Substitutions in an antibody Fv modelled against a FeoA family protein

The target, a FeoA family protein from Cytophagales (possibly a single domain of it): MSNSRFTADMATPHQKMEIQDIQNSDIAVKLLEMGFMPGKTLTLLYIAPLGDPLAFQLGDSMIALRKKEAQMVGVSHMKLVVQ

The starting Fv: VH: QVQLVQSGAEVKKPGASVKVSCKASGYTFTNSIISWVRQAPGQGLEWMGVIFANGITFYAQKLQGRVTMTTDTSTSTAYMELRSLRSDDTAVYYCARYWEDTIDVWGQGTTVTVSS VL: DIQMTQSPSSLSASVGDRVTITCRASEDIRSWLSWYQQKPGKAPKLLIYAASTLQTGVPSRFSGSGSGTDFTLTISSLQPEDFATYYCQQNYIGETFGQGTKLEIK

Predicted starting complex, target first:
């Protein structure tokens, strides 16, 4: 099977996304408690030079995730944000 | 109004360490990213690294192993410690808030002089 | 790493002049570029972000343009308080500053 699932760590800088699911893992409860829930808008605001960590805007909060944590957040493109 | 207020000037000898503080006010500290930038006399701005309010960091490769950045969310304060100081570490050290799209607020700077 | 190259390194100009400063990125940074002004002994001050968006409180004689790899800061009519050093910065991936452009009074 192709590995076609789009996750938050794959976004381009400043991309807006919609959360589709949270992958079942040891950190899923923590992510849900921080507000990573299906239907929420997520914006990638900062990528460190090696792609880890990443910082996201989620509602009123800015939340830093390790790349492995961001991989647990399934997303879809909402629309392209030009700047 | 958003402010970043840094600790005072330091004079150090080679081999010593320095720890600069950066106290934030006027906004919710747990929602920001603090970048540290230094500027040697007569030179341009050099990015040192970044710390997130939850303690995650990324350091410029040149400084890896010599720098530690931390935060204390209870006091809304960020810290940058540079160890094994050399004369070419003489600089003004700035903390700066990265907010949404860019760095929008800078601290006043902390002069660190490293001399024998 | 994304490298930023400014030109010129310095220039002299008179009050009332139109001044342009350029910044080139080593790779496509879309429009994620900021311009800062720094006066001697002071911290840098944000002028423009997202290539062309003027920061609140910055005079309209400052403008920015460009996308991709080539960016320009323009001061349409130079004022005495504009003599300073100017830096560009990319924030597409990580943060990288240009080397600076010193603007002096002629």
């Amino acid at each position: 099977m192709s590995n076609s699932r789009f996750t938050a760590d794959m976004a381009t800088p400043h991309q807006k996304m919609e959360i589709q699911d949270i992958q079942n893992s040891d950190i899923a409860v923590k992510l849900l408690e921080m507000g990573f829930m299906p239907g929420k808008t997520l914006t990638l605001l900062y990528i460190a030079p090696l792609g880890d960590p990443l910082a996201f805007q989620l509602g009123d909060s800015m939340i830093a995730l390790r790349k492995k944590e961001a991989q647990m957040v399934g997303v879809s493109h909402m629309k392209l944000v030009v700047q | 109004q958003v402010q970043l207020v840094q600790s005072g000037a330091e004079v150090k000898k080679p081999g010593a360490s320095v720890k600069v503080s950066c106290k934030a006010s006027g906004y919710t500290f747990t929602n920001s990213i603090i970048s540290w930038v230094r500027q040697a006399p007569g030179q341009g701005l050099e990015w040192m690294g970044v710390i997130f309010a939850n303690g995650i960091t990324f350091y410029a490769q040149k400084l890896q192993g010599r720098v530690t950045m931390t935060t204390d969310t209870s006091t809304s304060t960020a810290y940058m410690e540079l160890r094994s100081l050399r004369s070419d570490d003489t600089a003004v050290y700035y903390c700066a808030r990265y907010w949404e799209d860019t760095i929008d607020v800078w601290g006043q700077g902390t002069t660190v002089t490293v001399s024998s | 790493d994304i490298q930023m190259t400014q030109s010129p390194s310095s220039l002299s100009a008179s009050v009332g002049d139109r001044v342009t400063i350029t910044c080139r990125a080593s790779e496509d940074i879309r429009s994620w570029l900021s311009w800062y002004q720094q006066k001697p002994g002071k911290a840098p001050k944000l002028l423009i972000y997202a290539a062309s968006t003027l920061q609140t409180g910055v005079p309209s004689r400052f403008s920015g343009s460009g996308s991709g790899t080539d960016f320009t800061l323009t001061i349409s009519s130079l004022q005495p308080e504009d003599f300073a050093t100017y830096y560009c910065q990319q924030n597409y991936i990580g943060e990288t500053f240009g080397q600076g452009t010193k603007l002096e009074i002629k």

Nothing was tested in an assay, and all structures and effects on binding are model predictions. Heavy- and light-chain residues carry the prefixes H: and L: and are numbered sequentially along each chain, not by an antibody scheme. Residues without a prefix belong to the target.

The site comprised strand residues, including Tyr46, Ile47, Ala55 and Met62 to Ala64, the loop from Ala48 to Pro53, and a patch around Pro13 and His14. At the start, Tyr46 was surrounded by H:Ile33, H:Val50, H:Phe52, H:Tyr98 and L:Glu95. H:Phe58 lay along the loop, and the light chain reached Pro13 and His14. Each mutant was built on the best design so far, called the working design, and compared with it.

1. H:Ile56→Met + H:Tyr98→Phe + L:Trp32→Tyr was predicted to bind better and became the working design. In CDR-L1, tryptophan had rested on His14, whereas tyrosine packed on Thr12 and Pro13 and hydrogen-bonded to Thr12 and the Pro13 backbone. H:Met56 in CDR-H2 kept Ala64 and exchanged Pro53 and Arg66 for Ile63, while H:Phe98 in CDR-H3 stayed against Tyr46. The pose shifted: H:Phe52 and H:Asn54 engaged Met62 and H:Phe58 reached Tyr46, but H:Asn31 and H:Ile33 lost contacts. The new hydrogen bonds may have helped, although no substitution was isolated.

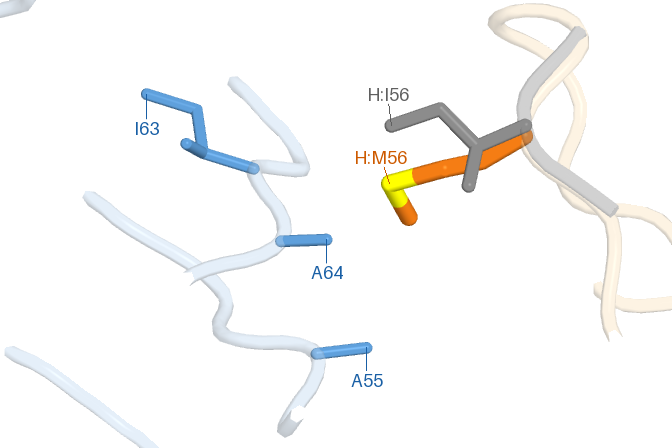
H:Ile56→Met near Ala55, Ile63 and Ala64, with the old binder laid onto the new pose, the old side chain gray, the new one orange and target residues blue. Here and below, any dashes link polar atoms that lie close in one sampled model; only those that persist from model to model count as bonds in the text.

2. H:Asn31→Gln + L:Glu95→Asp came out behind in the prediction. Position H:31 in CDR-H1 lost only a faint contact with Met62. In CDR-L3, aspartate kept the hydrogen bond to Tyr46 but, being a methylene shorter than glutamate, no longer packed against it. H:Phe98 also left Tyr46, and CDR-H3 lost packing on Pro13 and His14. A new contact between H:Phe52 and Leu45 apparently did not compensate.

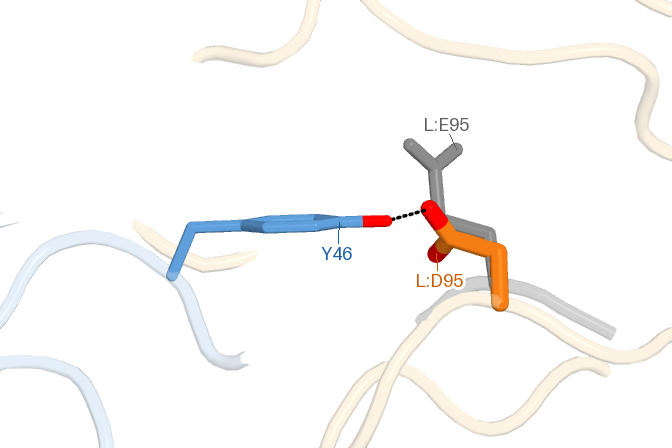
L:Glu95→Asp beside Tyr46.

3. H:Glu100→Lys + L:Tyr32→Trp was level with the working design by the score and was not kept. Glutamate in CDR-H3 had packed on His14, while lysine only grazed His14, Leu45 and Gln57. Tryptophan gave up the tyrosine's hydrogen bonds and returned to His14. The pose shifted again, restoring the original contacts of H:Asn31 and H:Ile33 at the expense of others, so the two arrangements seemed to be comparable alternatives.

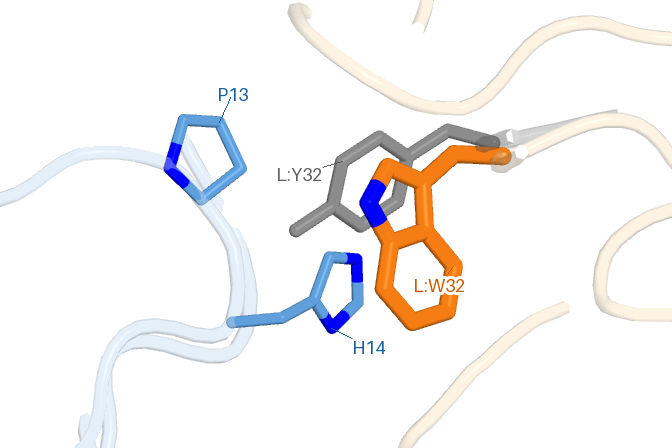
L:Tyr32→Trp near Pro13 and His14, with the old binder laid onto the new pose.

4. H:Thr30→Leu + H:Met56→Val was far inferior by the score. Threonine in CDR-H1 had brushed Met62, and leucine made no lasting contact. Valine retained Ala64 but lost Ile63, perhaps because it was too short to span this stretch of strand. H:Asp101 gained a hydrogen bond to His14. These modest changes did not fully explain so large a drop.

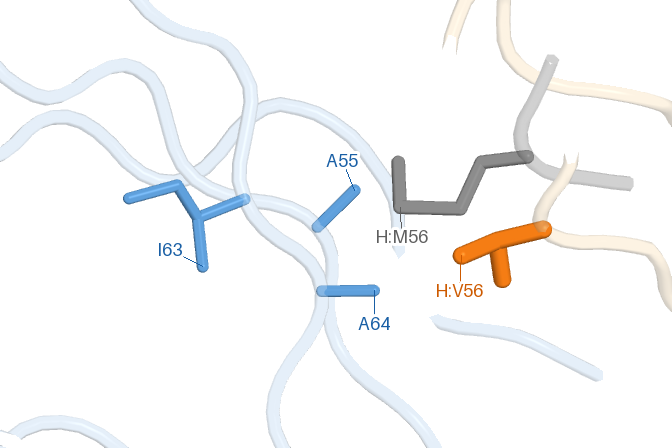
H:Met56→Val near Ala55, Ile63 and Ala64.

5. L:Asn91→Val came out ahead in the prediction and was carried forward. Both side chains at this CDR-L3 position made only marginal contact with Pro13, so the contacts did not explain the gain. The branched, nonpolar valine may have steadied the loop or its packing within the Fv.

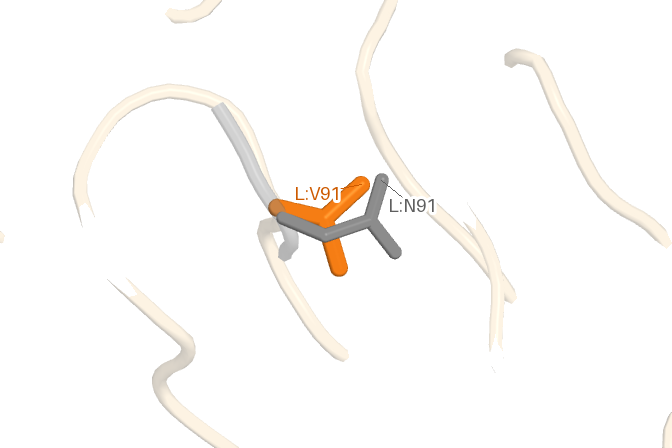
L:Asn91→Val, with no target residue close enough to be drawn.

6. H:Phe52→Leu + H:Phe58→Lys + L:Gly94→Ala was predicted to bind far worse, and the model could not place it reliably. The two CDR-H2 phenylalanines had both covered Tyr46 and Ala55, with H:Phe52 extending to Leu45 and Met62, and H:Phe58 to Ala48 and Pro53. A smaller side chain and a charged one probably suited this hydrophobic surface poorly. Alanine may also have disturbed the backbone hydrogen bond between L:Gly94 and Ile47.

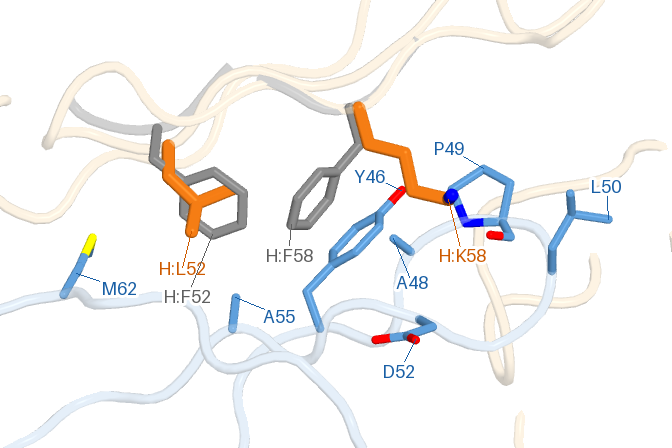
H:Phe58→Lys and H:Phe52→Leu laid onto the earlier pose, with Tyr46, Ala48, Pro49, Leu50, Ala55 and Met62 among the residues drawn.

7. H:Phe98→Gly + L:Tyr92→Ser fell far behind in the prediction and gave no dependable pose. H:Phe98 had lain against Tyr46, and L:Tyr92 in CDR-L3 against Thr12 and Pro13. Removing both rings presumably stripped packing from two parts of the site, but their separate costs remained unknown.

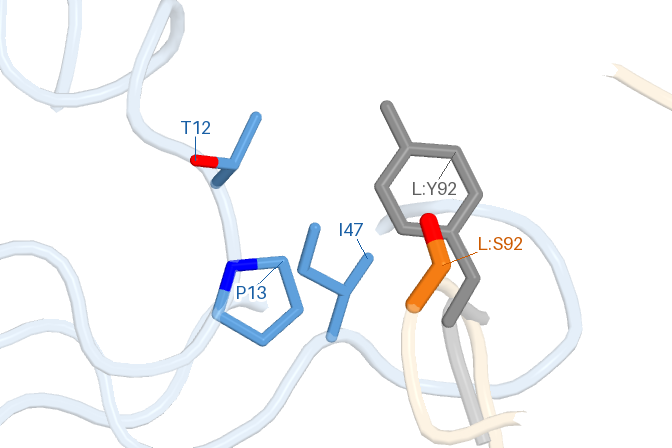
L:Tyr92→Ser near Thr12, Pro13 and Ile47.

8. H:Asn54→Leu + L:Ile93→Leu was inferior by the score. In CDR-L3, leucine packed on Ile47 and Pro49 as isoleucine had. In CDR-H2, leucine could not reproduce the asparagine's hydrogen bond to the Met62 backbone and found no stable contact. That loss was the likelier cause, even though H:Met56 gained packing on Ala55 and Met62.

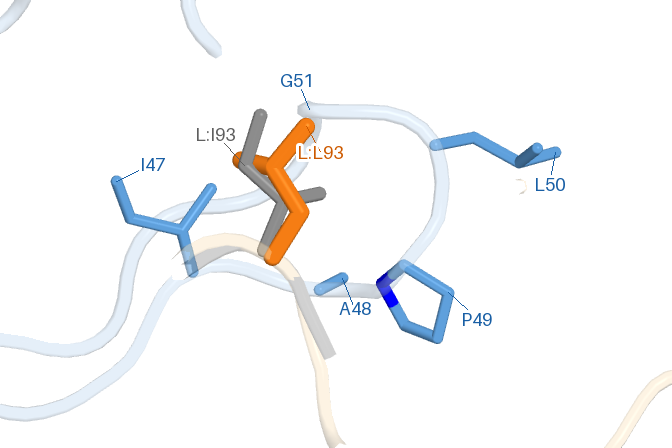
L:Ile93→Leu beside the target segment from Ile47 to Gly51.

9. H:Phe98→Leu left predicted binding about the same, and phenylalanine was retained. Leucine still packed on Tyr46, suggesting that hydrophobic bulk sufficed here without an aromatic ring.

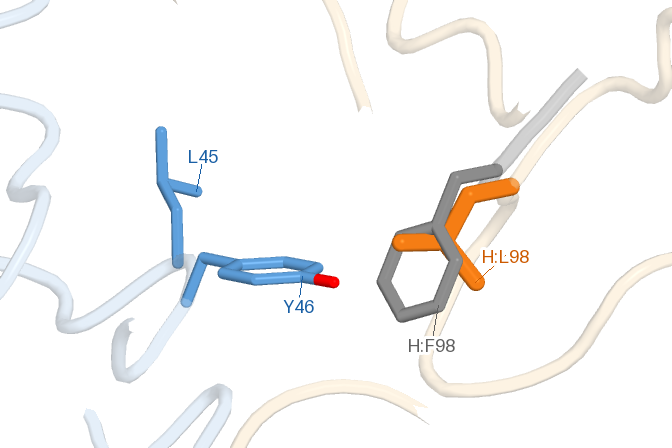
H:Phe98→Leu beside Leu45 and Tyr46.

10. H:Phe98→Arg + L:Tyr32→Phe + L:Ile93→Val was predicted to bind much worse. Arginine still lay against Tyr46 but brought a charge into a largely nonpolar contact. L:Phe32, lacking the hydroxyl, lost both hydrogen bonds and its packing on Thr12, keeping only Pro13. L:Val93 preserved the contacts with Ile47 and Pro49. L:Glu95 no longer packed on Tyr46, nor H:Asp101 on His14. The charge and the missing hydroxyl were both plausible causes.

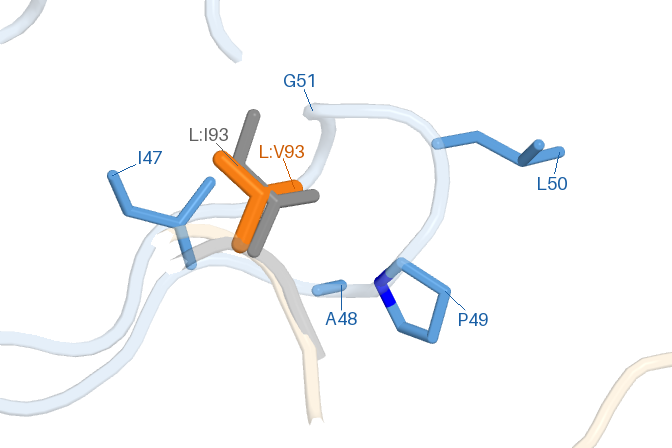
L:Ile93→Val beside the target segment from Ile47 to Gly51.

11. H:Met56→Ile + H:Asp101→Ile was superior by the score and became the working design. Methionine had by then packed only on Ala64, whereas the restored isoleucine covered Met62, Ile63 and Ala64. H:Asn54 also gained packing on Met62. In CDR-H3, H:Ile101 contacted Pro13 and His14 as aspartate had, but offered their rings a nonpolar surface in place of a charge. Either substitution, or both, could have produced the gain.

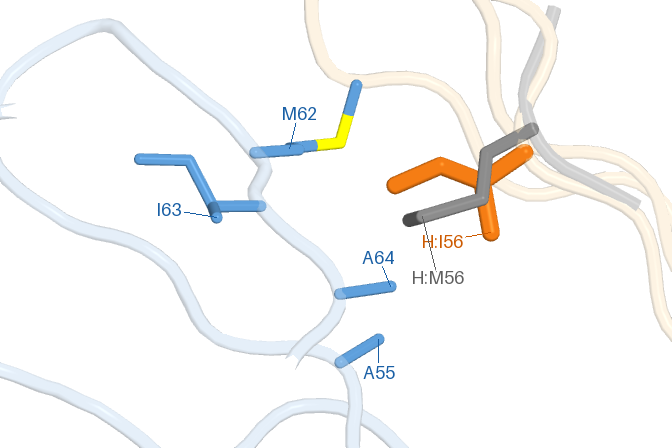
H:Met56→Ile near Ala55, Met62, Ile63 and Ala64.

12. H:Ala53→Val + H:Phe98→Leu + L:Arg30→Gln came out behind in the prediction. H:Val53 in CDR-H2 and L:Gln30 in CDR-L1 only skimmed Met62 and Thr12, respectively, like their predecessors. H:Leu98 kept Tyr46, and H:Asn31 gained packing on Met62. The contacts offered no explanation, though the earlier neutral result for H:Leu98 pointed toward the other two substitutions.

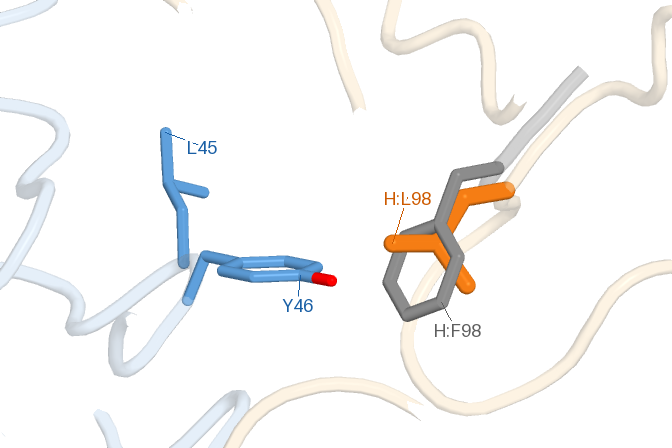
H:Phe98→Leu beside Leu45 and Tyr46.

13. H:Phe98→Tyr + H:Ile101→Gly + L:Ser31→Lys was predicted to bind worse. Tyrosine maintained the Tyr46 contact, and neither residue at L:31 in CDR-L1 engaged the target consistently. Glycine replaced the packing on Pro13 and His14 with a backbone hydrogen bond to His14, and H:Glu100 lost its packing there too. Uncovering this patch was the most likely cost.

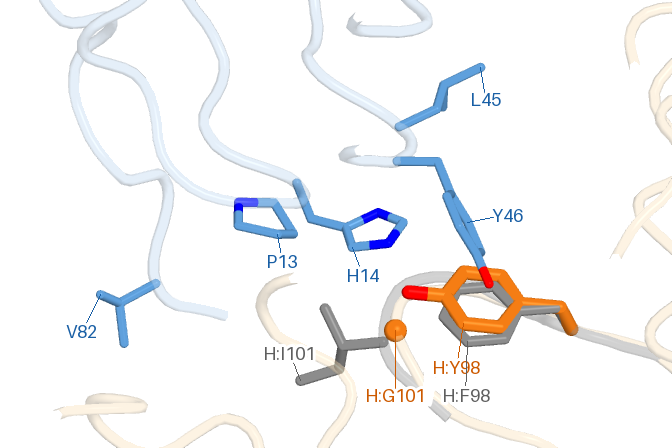
H:Phe98→Tyr and H:Ile101→Gly with Pro13, His14, Leu45, Tyr46 and Val82.

14. H:Ala53→Gly made no clear difference to the score and was not adopted. Only a glancing contact with Met62 disappeared, so the alanine methyl group appeared to contribute little.

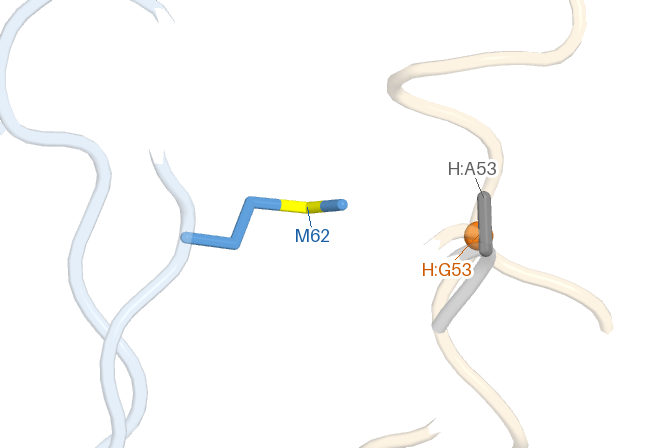
H:Ala53→Gly near Met62.

15. H:Asn31→Gln + H:Phe98→Tyr roughly tied in the prediction, leaving the working design unchanged. The longer glutamine hydrogen-bonded to Gln57, where asparagine had only grazed Gln57, Asp60 and Met62, and tyrosine again packed on Tyr46. The added bond brought no evident benefit. This tolerance hinted that the other substitutions had caused the losses in mutants 2 and 13.

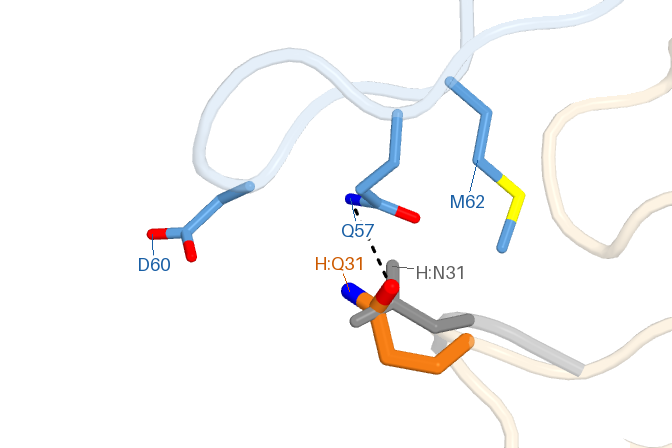
H:Asn31→Gln near Gln57, Asp60 and Met62.

16. H:Val50→Arg + L:Glu95→Asp was inferior by a wide margin in the score. Arginine in CDR-H2 still packed on Tyr46, but aspartate lost the hydrogen bond and hardly reached the ring. H:Phe52 and H:Phe98 came away from Tyr46, and the framework residue H:Trp47 from Pro49. A long, charged side chain in place of a compact valine probably crowded this cluster, with the shortened acid perhaps adding to the loss.

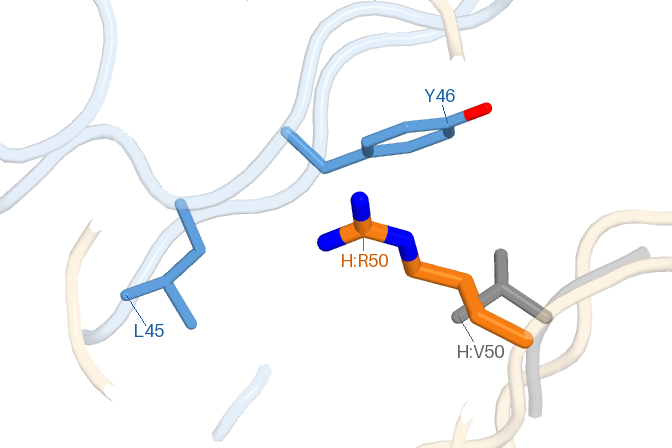
H:Val50→Arg beside Leu45 and Tyr46.

The best design overall was mutant 11, which was predicted to bind far better than the start and had a confidently modelled interface. It carried H:Tyr98→Phe + H:Asp101→Ile + L:Trp32→Tyr + L:Asn91→Val, with H:56 back at its original isoleucine.

The final Fv: VH: QVQLVQSGAEVKKPGASVKVSCKASGYTFTNSIISWVRQAPGQGLEWMGVIFANGITFYAQKLQGRVTMTTDTSTSTAYMELRSLRSDDTAVYYCARFWEITIDVWGQGTTVTVSS VL: DIQMTQSPSSLSASVGDRVTITCRASEDIRSYLSWYQQKPGKAPKLLIYAASTLQTGVPSRFSGSGSGTDFTLTISSLQPEDFATYYCQQVYIGETFGQGTKLEIK

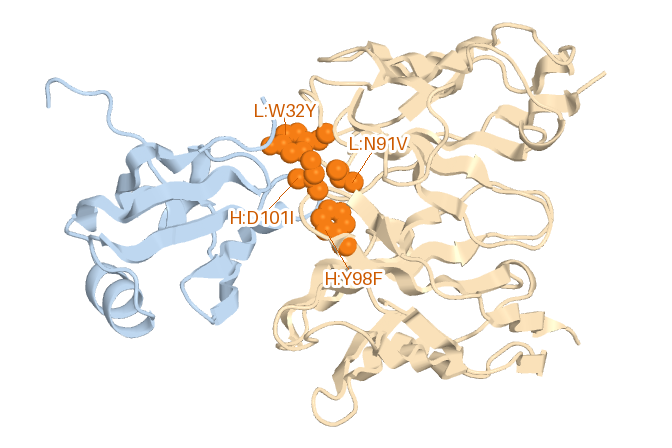
The final complex, with the target pale blue, the binder pale orange and side chains that differ from the start as orange spheres.

The predictions favored a largely hydrophobic enclosure for Tyr46 and its neighbours: a compact valine at H:50, phenylalanines at H:52 and H:58, and phenylalanine, leucine or tyrosine at H:98. Glutamate at L:95 had the length both to pack on Tyr46 and to hydrogen-bond to it. The favored design met the Met62 to Ala64 stretch with isoleucine at H:56 and a backbone-binding asparagine at H:54, and met Ile47 and Pro49 with L:Ile93, L:Gly94 and H:Trp47. Around Thr12, Pro13 and His14 it used tyrosines at L:32 and L:92 and isoleucine at H:101, with valine preferred to asparagine nearby at L:91.

The predictions disfavored mutants that put positive charges around Tyr46, shortened L:Glu95, removed the H:Asn54 amide or cut packing side chains down to glycine or serine. Most of these changes were made in combination, so their individual costs remained uncertain.